# Substitutions in an antibody Fv against ribonuclease VapC

The target is ribonuclease VapC from Hyphomicrobiales. Its site is mostly helical, a hydrophobic patch bordered by charged side chains.

Target sequence: MIGVDTNVLVRLFVDDDHRQHKLAVRFFDERSADDAVFISVVTVVEFFWVMKRTYKRKPAAILDLLTGMLESEDAIFEKADEIRQVIALARQTGADLADLLIARSGQMAGCRTSVTFDQPAAKLASGMELLK

Starting Fv: VH: QVQLVQSGSELKKPGASVKVSCKASGYIFKIFLINWVRQAPGQGLEWMGWINFNTGEPTYAQGFTGRFVFSLDTSVSTAYLQISSLKAEDTAVYYCARSLFNLGPDNRYLNTIDVWGQGTTVTVSS VL: DIQMTQSPSTLSASVGDRVTITCRASQSISDYLAWYQQKPGKAPKLLIYKASSLESGVPSRFSGSGSGTEFTLTISSLQPDDFATYYCQQNYGKTFTFGQGTKLEIK

Folding the sequences together gives this model.
Amino acid sequence: MIGVDTNVLVRLFVDDDHRQHKLAVRFFDERSADDAVFISVVTVVEFFWVMKRTYKRKPAAILDLLTGMLESEDAIFEKADEIRQVIALARQTGADLADLLIARSGQMAGCRTSVTFDQPAAKLASGMELLK
Amino acid sequence: QVQLVQSGSELKKPGASVKVSCKASGYIFKIFLINWVRQAPGQGLEWMGWINFNTGEPTYAQGFTGRFVFSLDTSVSTAYLQISSLKAEDTAVYYCARSLFNLGPDNRYLNTIDVWGQGTTVTVSS
Amino acid sequence: DIQMTQSPSTLSASVGDRVTITCRASQSISDYLAWYQQKPGKAPKLLIYKASSLESGVPSRFSGSGSGTEFTLTISSLQPDDFATYYCQQNYGKTFTFGQGTKLEIK
Repeated sequence: MIGVDTNVLVRLFVDDDHRQHKLAVRFFDERSADDAVFISVVTVVEFFWVMKRTYKRKPAAILDLLTGMLESEDAIFEKADEIRQVIALARQTGADLADLLIARSGQMAGCRTSVTFDQPAAKLASGMELLK
Repeated sequence: QVQLVQSGSELKKPGASVKVSCKASGYIFKIFLINWVRQAPGQGLEWMGWINFNTGEPTYAQGFTGRFVFSLDTSVSTAYLQISSLKAEDTAVYYCARSLFNLGPDNRYLNTIDVWGQGTTVTVSS
Repeated sequence: DIQMTQSPSTLSASVGDRVTITCRASQSISDYLAWYQQKPGKAPKLLIYKASSLESGVPSRFSGSGSGTEFTLTISSLQPDDFATYYCQQNYGKTFTFGQGTKLEIK
């Protein structure tokens, strides 16, 4: 099992560096269920942010990429079931994936709420409240 | 090594149906698109459409909406092309081909077909 | 649909010749164009992607250039193995489109 950072994952889906894109494609083509790629929650959050902010991709399209990888036997996600549920909630509500993951992680740890200065997060992400 | 292995040649009569299979061997991320490409005898390549291997959602080229159905069985990593009500003009070699689900700046799928199946000859004659 | 027009439809050449095949798109496709080689009875083979990037294992005598609406495939010194049909393909739109093909024949 081999872990990947955000940059490798980005280069798989974005061909703005042809050499690195081809390397990423070959790396992932060489994986199997017995030698899977590992994707941490930290990588998921950073990947979503980079694709959205740096590469200006629509949130729905980024969620589609993550969903596809979650259904692959050759990719193992940290907390895969929680990530699937949070993706479904992001599609339903329009809330930011990172905000929902923060709120879910707090909920799993027994927090009664999570606080934010971000008004959209407080409005859209169940489990977040605006800090006043 | 990623390979696409297609089912064998078919000889059919007009009005029959055919189902061509395309099995992916080796490692496959479920982020690929499986394209179907037709080549009639002596003719060029004609893109028929693709199926998203992740979602099972097909996209058909103009002129291929109707008698042509793309489907998947992800449990065996296999894509299918079904052609109903076969006509003589359906006589062709049918290729499946992989392209990556690569997302461009405007959410375009910016993919090159990099892996081709060997092709399946479908012959429709009376 | 984005239409792709190749020229010429047939090209006769000798071993050692420099040949150029052109492909024109009906609208700008940036550099989202691929070139394929197909020999009789065989599946197509990717030569060039992203207009100018050489696929792994393809001889360096093959090169691609262009962006926008005009693209070229060049073979700098034609070898016997290069007699085949060549296709361009756009991957800019939500659908793919192939050019009609260029058959490269021995003179």

Numbering is sequential along each chain, and Fv residues are marked heavy or light. Every structure here is predicted, and all binding outcomes are inferred from those models rather than measured.

## Round 1: heavy F29D and L103Y

Heavy F29 in CDR-H1 rests against target L12, F28, V37, S72, D74 and A75. Heavy L103 in CDR-H3 touches target R57 and A61, and its backbone hydrogen-bonds to F13 and R57. The variant is expected to be a weaker binder, so the starting Fv remains the incumbent. The pose is uncertain, but placing a carboxylate among hydrophobic residues is a plausible cost.

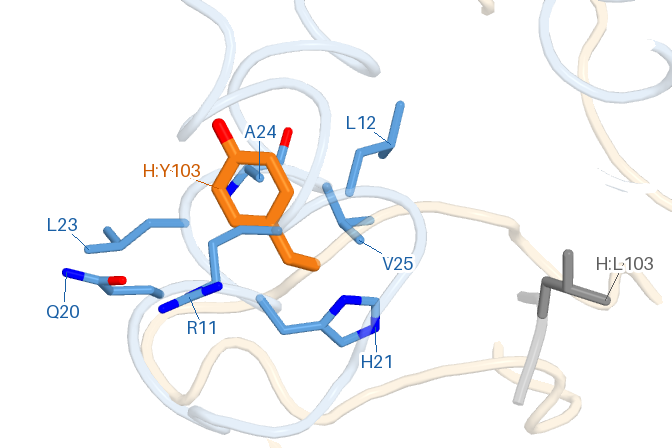
Heavy L103Y is overlaid on the earlier pose near target L12, H21 and V25, with the old side chain gray, the new orange and the target blue. The close-ups each come from a single predicted structure, whose polar contacts are dashed; the discussion ignores those that don't recur across predictions.

## Round 2: heavy F29D and N102F

The same aspartate is paired with a substitution at heavy N102, which grazes target F13, V14, D15 and H21. Weaker binding is again expected, with no reliable pose. Suspicion falls on the shared heavy F29D, although neither round isolates it.

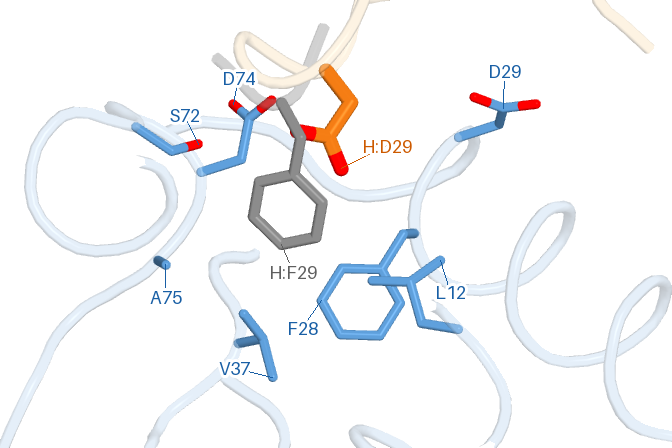
Heavy F29D is shown with target L12, F28, V37 and D74.

## Round 3: heavy R98L

Heavy R98, at the base of CDR-H3, forms a salt bridge with target D29. Leucine is expected to make a weaker binder. Its placement is unresolved, but a neutral side chain cannot keep that charge pair, which probably explains the loss.

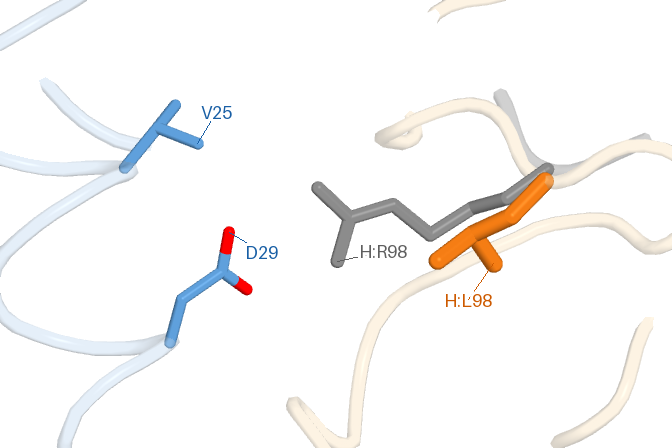
Heavy R98L is overlaid on the earlier pose beside target V25 and D29.

## Round 4: heavy Y27F and G104P

Heavy Y27 lies against target D74, and the backbone of heavy G104 hydrogen-bonds to target R57. Predicted binding is about unchanged, and the incumbent stays. Removing a hydroxyl and stiffening CDR-H3 seem tolerable together, though the model is too uncertain to show why.

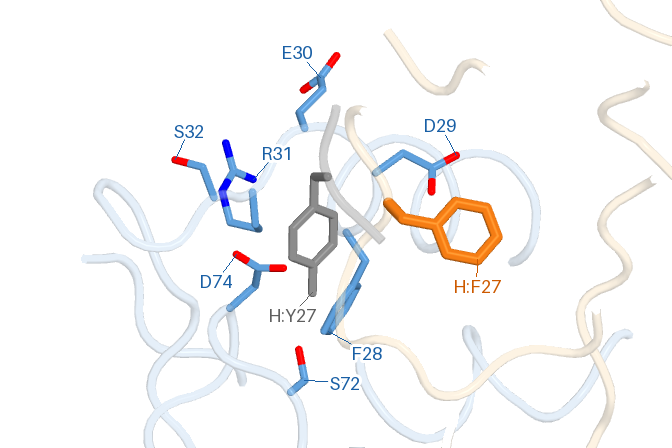
Heavy Y27F is overlaid on the earlier pose near target D29, R31 and D74.

## Round 5: heavy N102F and L103I

These substitutions replace the lightly engaged asparagine and the leucine whose backbone pairs with target F13. The variant is expected to bind about as well as the incumbent and is not kept. Heavy F102 meets target F13, D15 and H21, while heavy I103 reaches target L65 but loses the F13 hydrogen bond. Gains and losses may cancel.

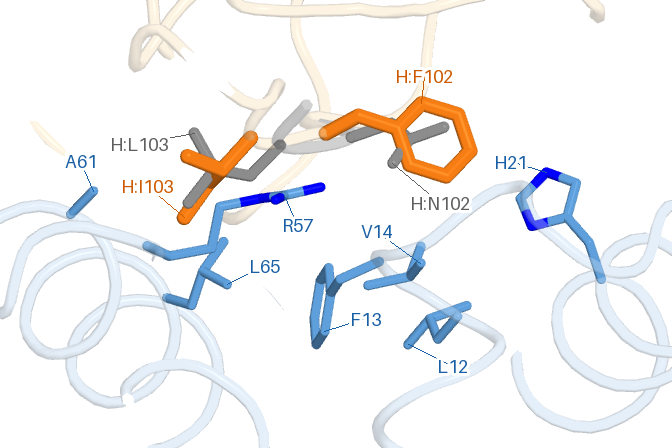
Heavy N102F and L103I appear with target F13, H21, R57 and L65.

## Round 6: heavy P105L

Heavy P105 in CDR-H3 leans on target R57. The expectation for leucine is a weaker binder. No dependable pose explains this, though the larger side chain may fit the loop poorly.

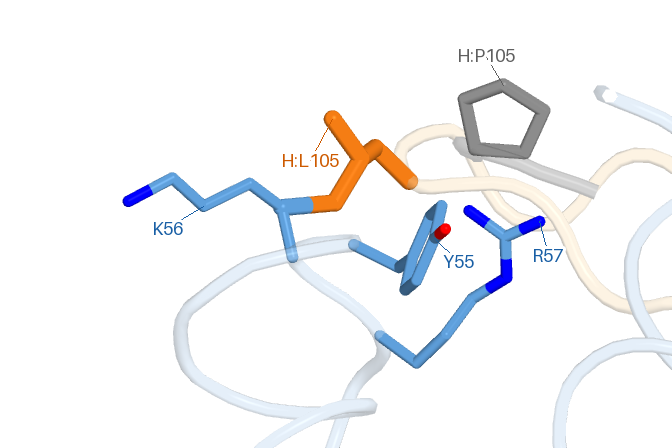
Heavy P105L is shown beside target Y55, K56 and R57.

## Round 7: heavy Y27N and F29Y

Both original rings touch target D74, and heavy F29 also reaches the hydrophobic patch. Expected binding stays level, leaving the incumbent in place. The new contacts are uncertain, but tyrosine may preserve aromatic packing that aspartate cannot.

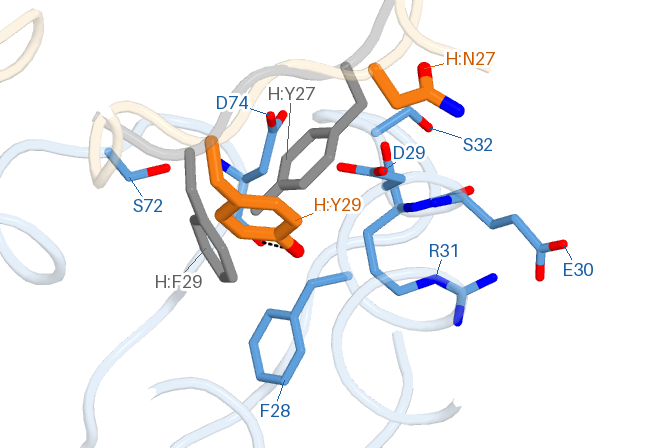
Heavy Y27N and F29Y appear with target F28, S72 and D74.

## Round 8: heavy L103Y and light Y49D

Heavy L103 sits against target R57 and A61, while the framework residue light Y49 only brushes target D15 and H18. This variant is expected to be a far stronger binder and becomes the incumbent.

Heavy Y103 keeps the backbone bond to target F13 and packs against F13 and L65. Light D49 hydrogen-bonds to target H18 and forms a salt bridge with K22. The pose shifts: heavy I28 replaces heavy Y27 against target D74, heavy P105 meets target Y55, and heavy D114 approaches the like-charged target D29. A ring on the hydrophobic patch and an acid at its basic edge both look favorable, but their contributions cannot be separated.

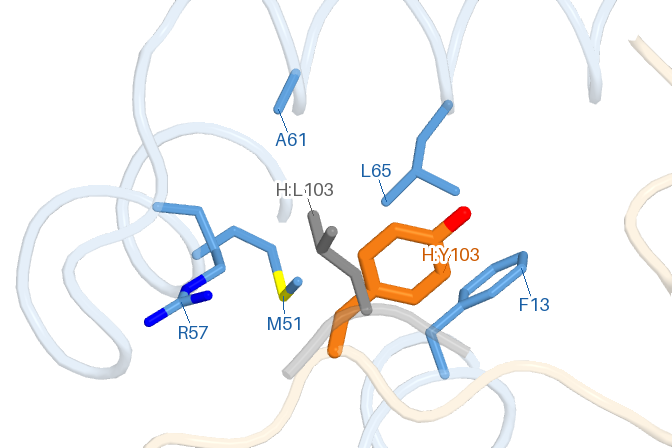
Heavy L103Y is shown among target F13, M51, R57, A61 and L65.

## Round 9: heavy I28T

Heavy I28 now contacts target F28, R31 and D74, and its backbone hydrogen-bonds to S72. With threonine, a far weaker binder is expected. Only the target F28 contact survives at this position, and heavy N102 loses a hydrogen bond to target D15. A smaller, polar side chain probably covers this surface too poorly.

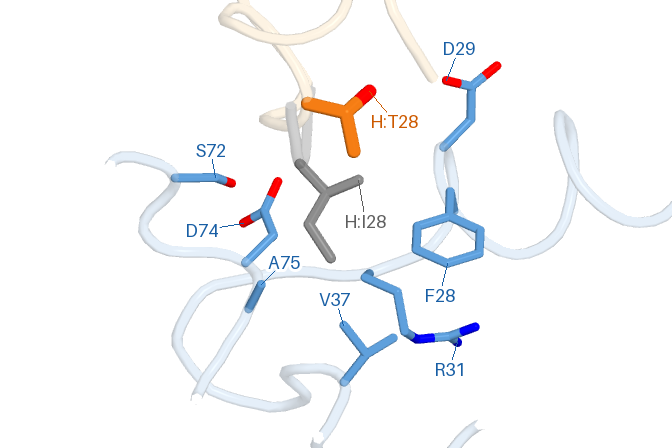
Heavy I28T appears with target F28, R31, S72 and D74.

## Round 10: heavy N102D

In the incumbent, heavy N102 touches target D15 and hydrogen-bonds to its backbone. The aspartate variant is expected to bind much more weakly. It gains a salt bridge with target R57, but heavy Y103 loses its bond to target F13 and heavy P105 leaves target Y55. The charge may draw the loop away from acidic D15, so a new salt bridge need not be a net gain.

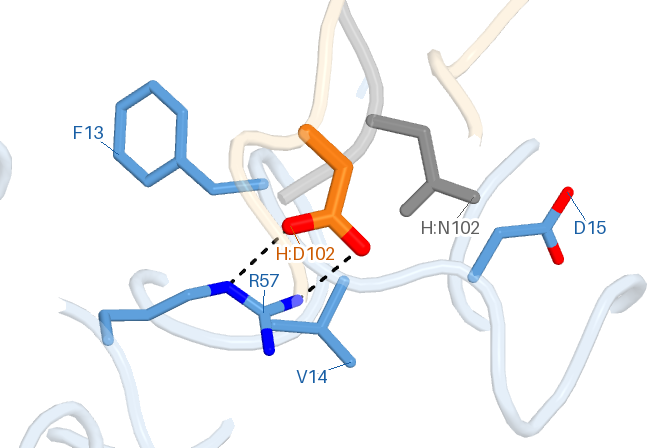
Heavy N102D is shown with target F13, V14, D15 and R57.

## Round 11: heavy I31R and R98D

Heavy I31 in CDR-H1 contacts target F13, L65 and G68, and heavy R98 still pairs with target D29. A far weaker binder is expected, and no trustworthy pose emerges. Either change could hurt: one brings charge to a hydrophobic surface, and the other sets acid against acid.

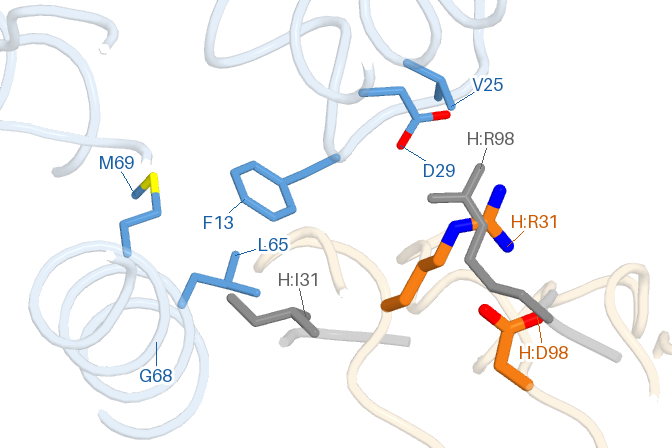
Heavy I31R and R98D appear with target F13, D29, L65 and G68.

## Round 12: heavy I28M

The isoleucine against target F28, R31 and D74 becomes methionine. The result is expected to be a stronger binder and is carried forward. Heavy M28 packs against target F28, S72, D74 and A75. Its flexible, unbranched chain probably follows this surface better while staying hydrophobic.

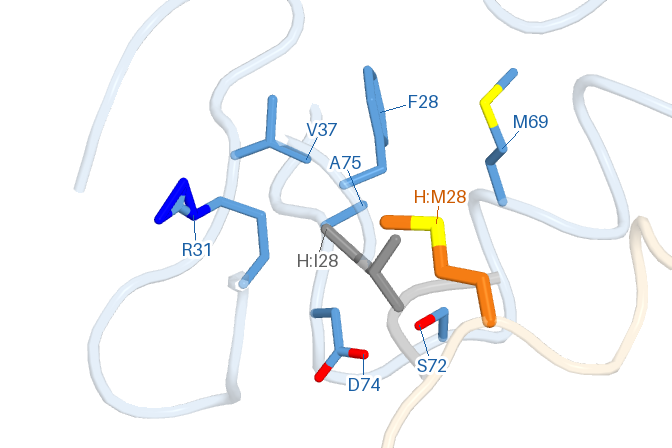
Heavy I28M is shown among target F28, S72, D74 and A75.

## Round 13: heavy Y27K and M28I

Heavy Y27 only skims target D29 and D74, while heavy M28 holds the contacts just described. Binding is expected to be far weaker. Heavy K27 touches target D29 and hydrogen-bonds to the R31 backbone, but the pose shifts and heavy I28 finds no stable partner. Heavy F29 gains packing as heavy N54, L100 and N102 lose contacts. Giving up methionine probably contributes, and lysine may add to the displacement.

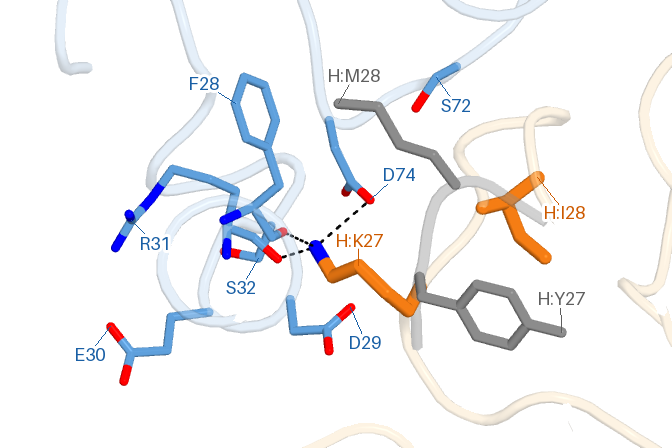
Heavy Y27K and M28I appear with target F28, D29, R31 and D74.

## Round 14: heavy K30S and P105S

Heavy K30 touches target G68 and forms a salt bridge with E71, and heavy P105 rests on target Y55. The double serine variant is expected to be a stronger binder and takes over as incumbent.

Heavy S30 hydrogen-bonds to the backbone of target G68, while heavy S105 makes no lasting contact. Heavy M28 trades target A75 for M69, and the heavy Y103 backbone gains a bond to target R57. Small side chains may let both loops settle closer, though neither substitution is tested alone.

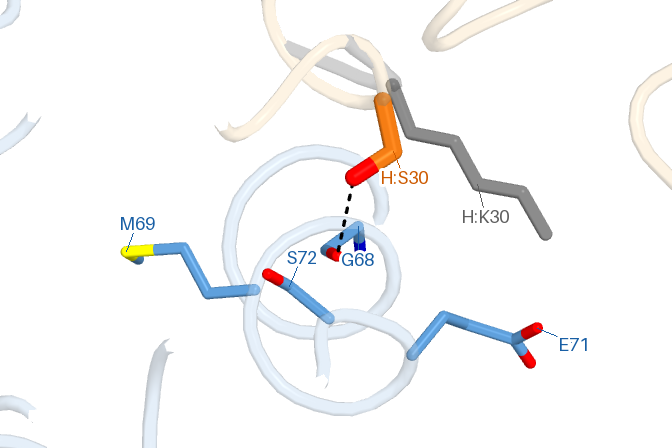
Heavy K30S is shown beside target G68, M69, E71 and S72.

## Round 15: heavy Y27E and Y103W

Heavy Y27 remains marginal near target D29 and D74, whereas heavy Y103 sits among target F13, M51, R57 and L65. This pair is expected to give a far weaker binder. Heavy W103 keeps that packing and adds target A61 and a backbone bond to D15, while heavy E27 meets target D29, E30 and R31. Heavy F101 and N102 gain contacts, but the heavy S30 and N102 bonds to target G68 and D15 disappear. Repulsion between acids or the larger ring could be responsible; the contacts do not settle which.

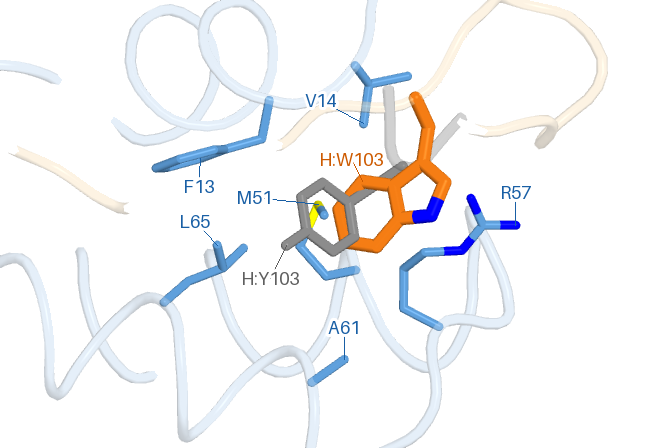
Heavy Y103W appears among target F13, M51, R57, A61 and L65.

## Heavy I28M, K30S, L103Y and P105S with light Y49D

The round 14 incumbent is the best overall. It has a confidently modelled interface and is expected to be a far stronger binder than the starting Fv.

Final Fv: VH: QVQLVQSGSELKKPGASVKVSCKASGYMFSIFLINWVRQAPGQGLEWMGWINFNTGEPTYAQGFTGRFVFSLDTSVSTAYLQISSLKAEDTAVYYCARSLFNYGSDNRYLNTIDVWGQGTTVTVSS VL: DIQMTQSPSTLSASVGDRVTITCRASQSISDYLAWYQQKPGKAPKLLIDKASSLESGVPSRFSGSGSGTEFTLTISSLQPDDFATYYCQQNYGKTFTFGQGTKLEIK

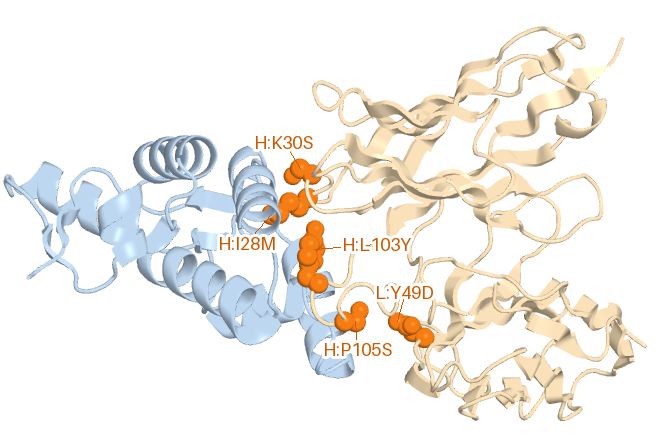
The final complex shows the target in pale blue, the Fv in pale orange and the substituted side chains as orange spheres.

The predictions favor hydrophobic coverage of the site: methionine at heavy 28 against target F28 and M69, tyrosine at heavy 103 against target F13, M51 and L65, and heavy I31 and L100 alongside. Neutral polar residues, heavy S30, N54 and N102, bond to the target backbone. At the edges, heavy R98 pairs with target D29, and light D49 and E55 pair with target K22.

They disfavor removing the positive charge at heavy 98, threonine at heavy 28, aspartate at heavy 102 and, in the starting Fv, leucine at heavy 105. Charges at heavy 27, 29 or 31 and tryptophan at heavy 103 also look risky, though that evidence comes only from paired substitutions.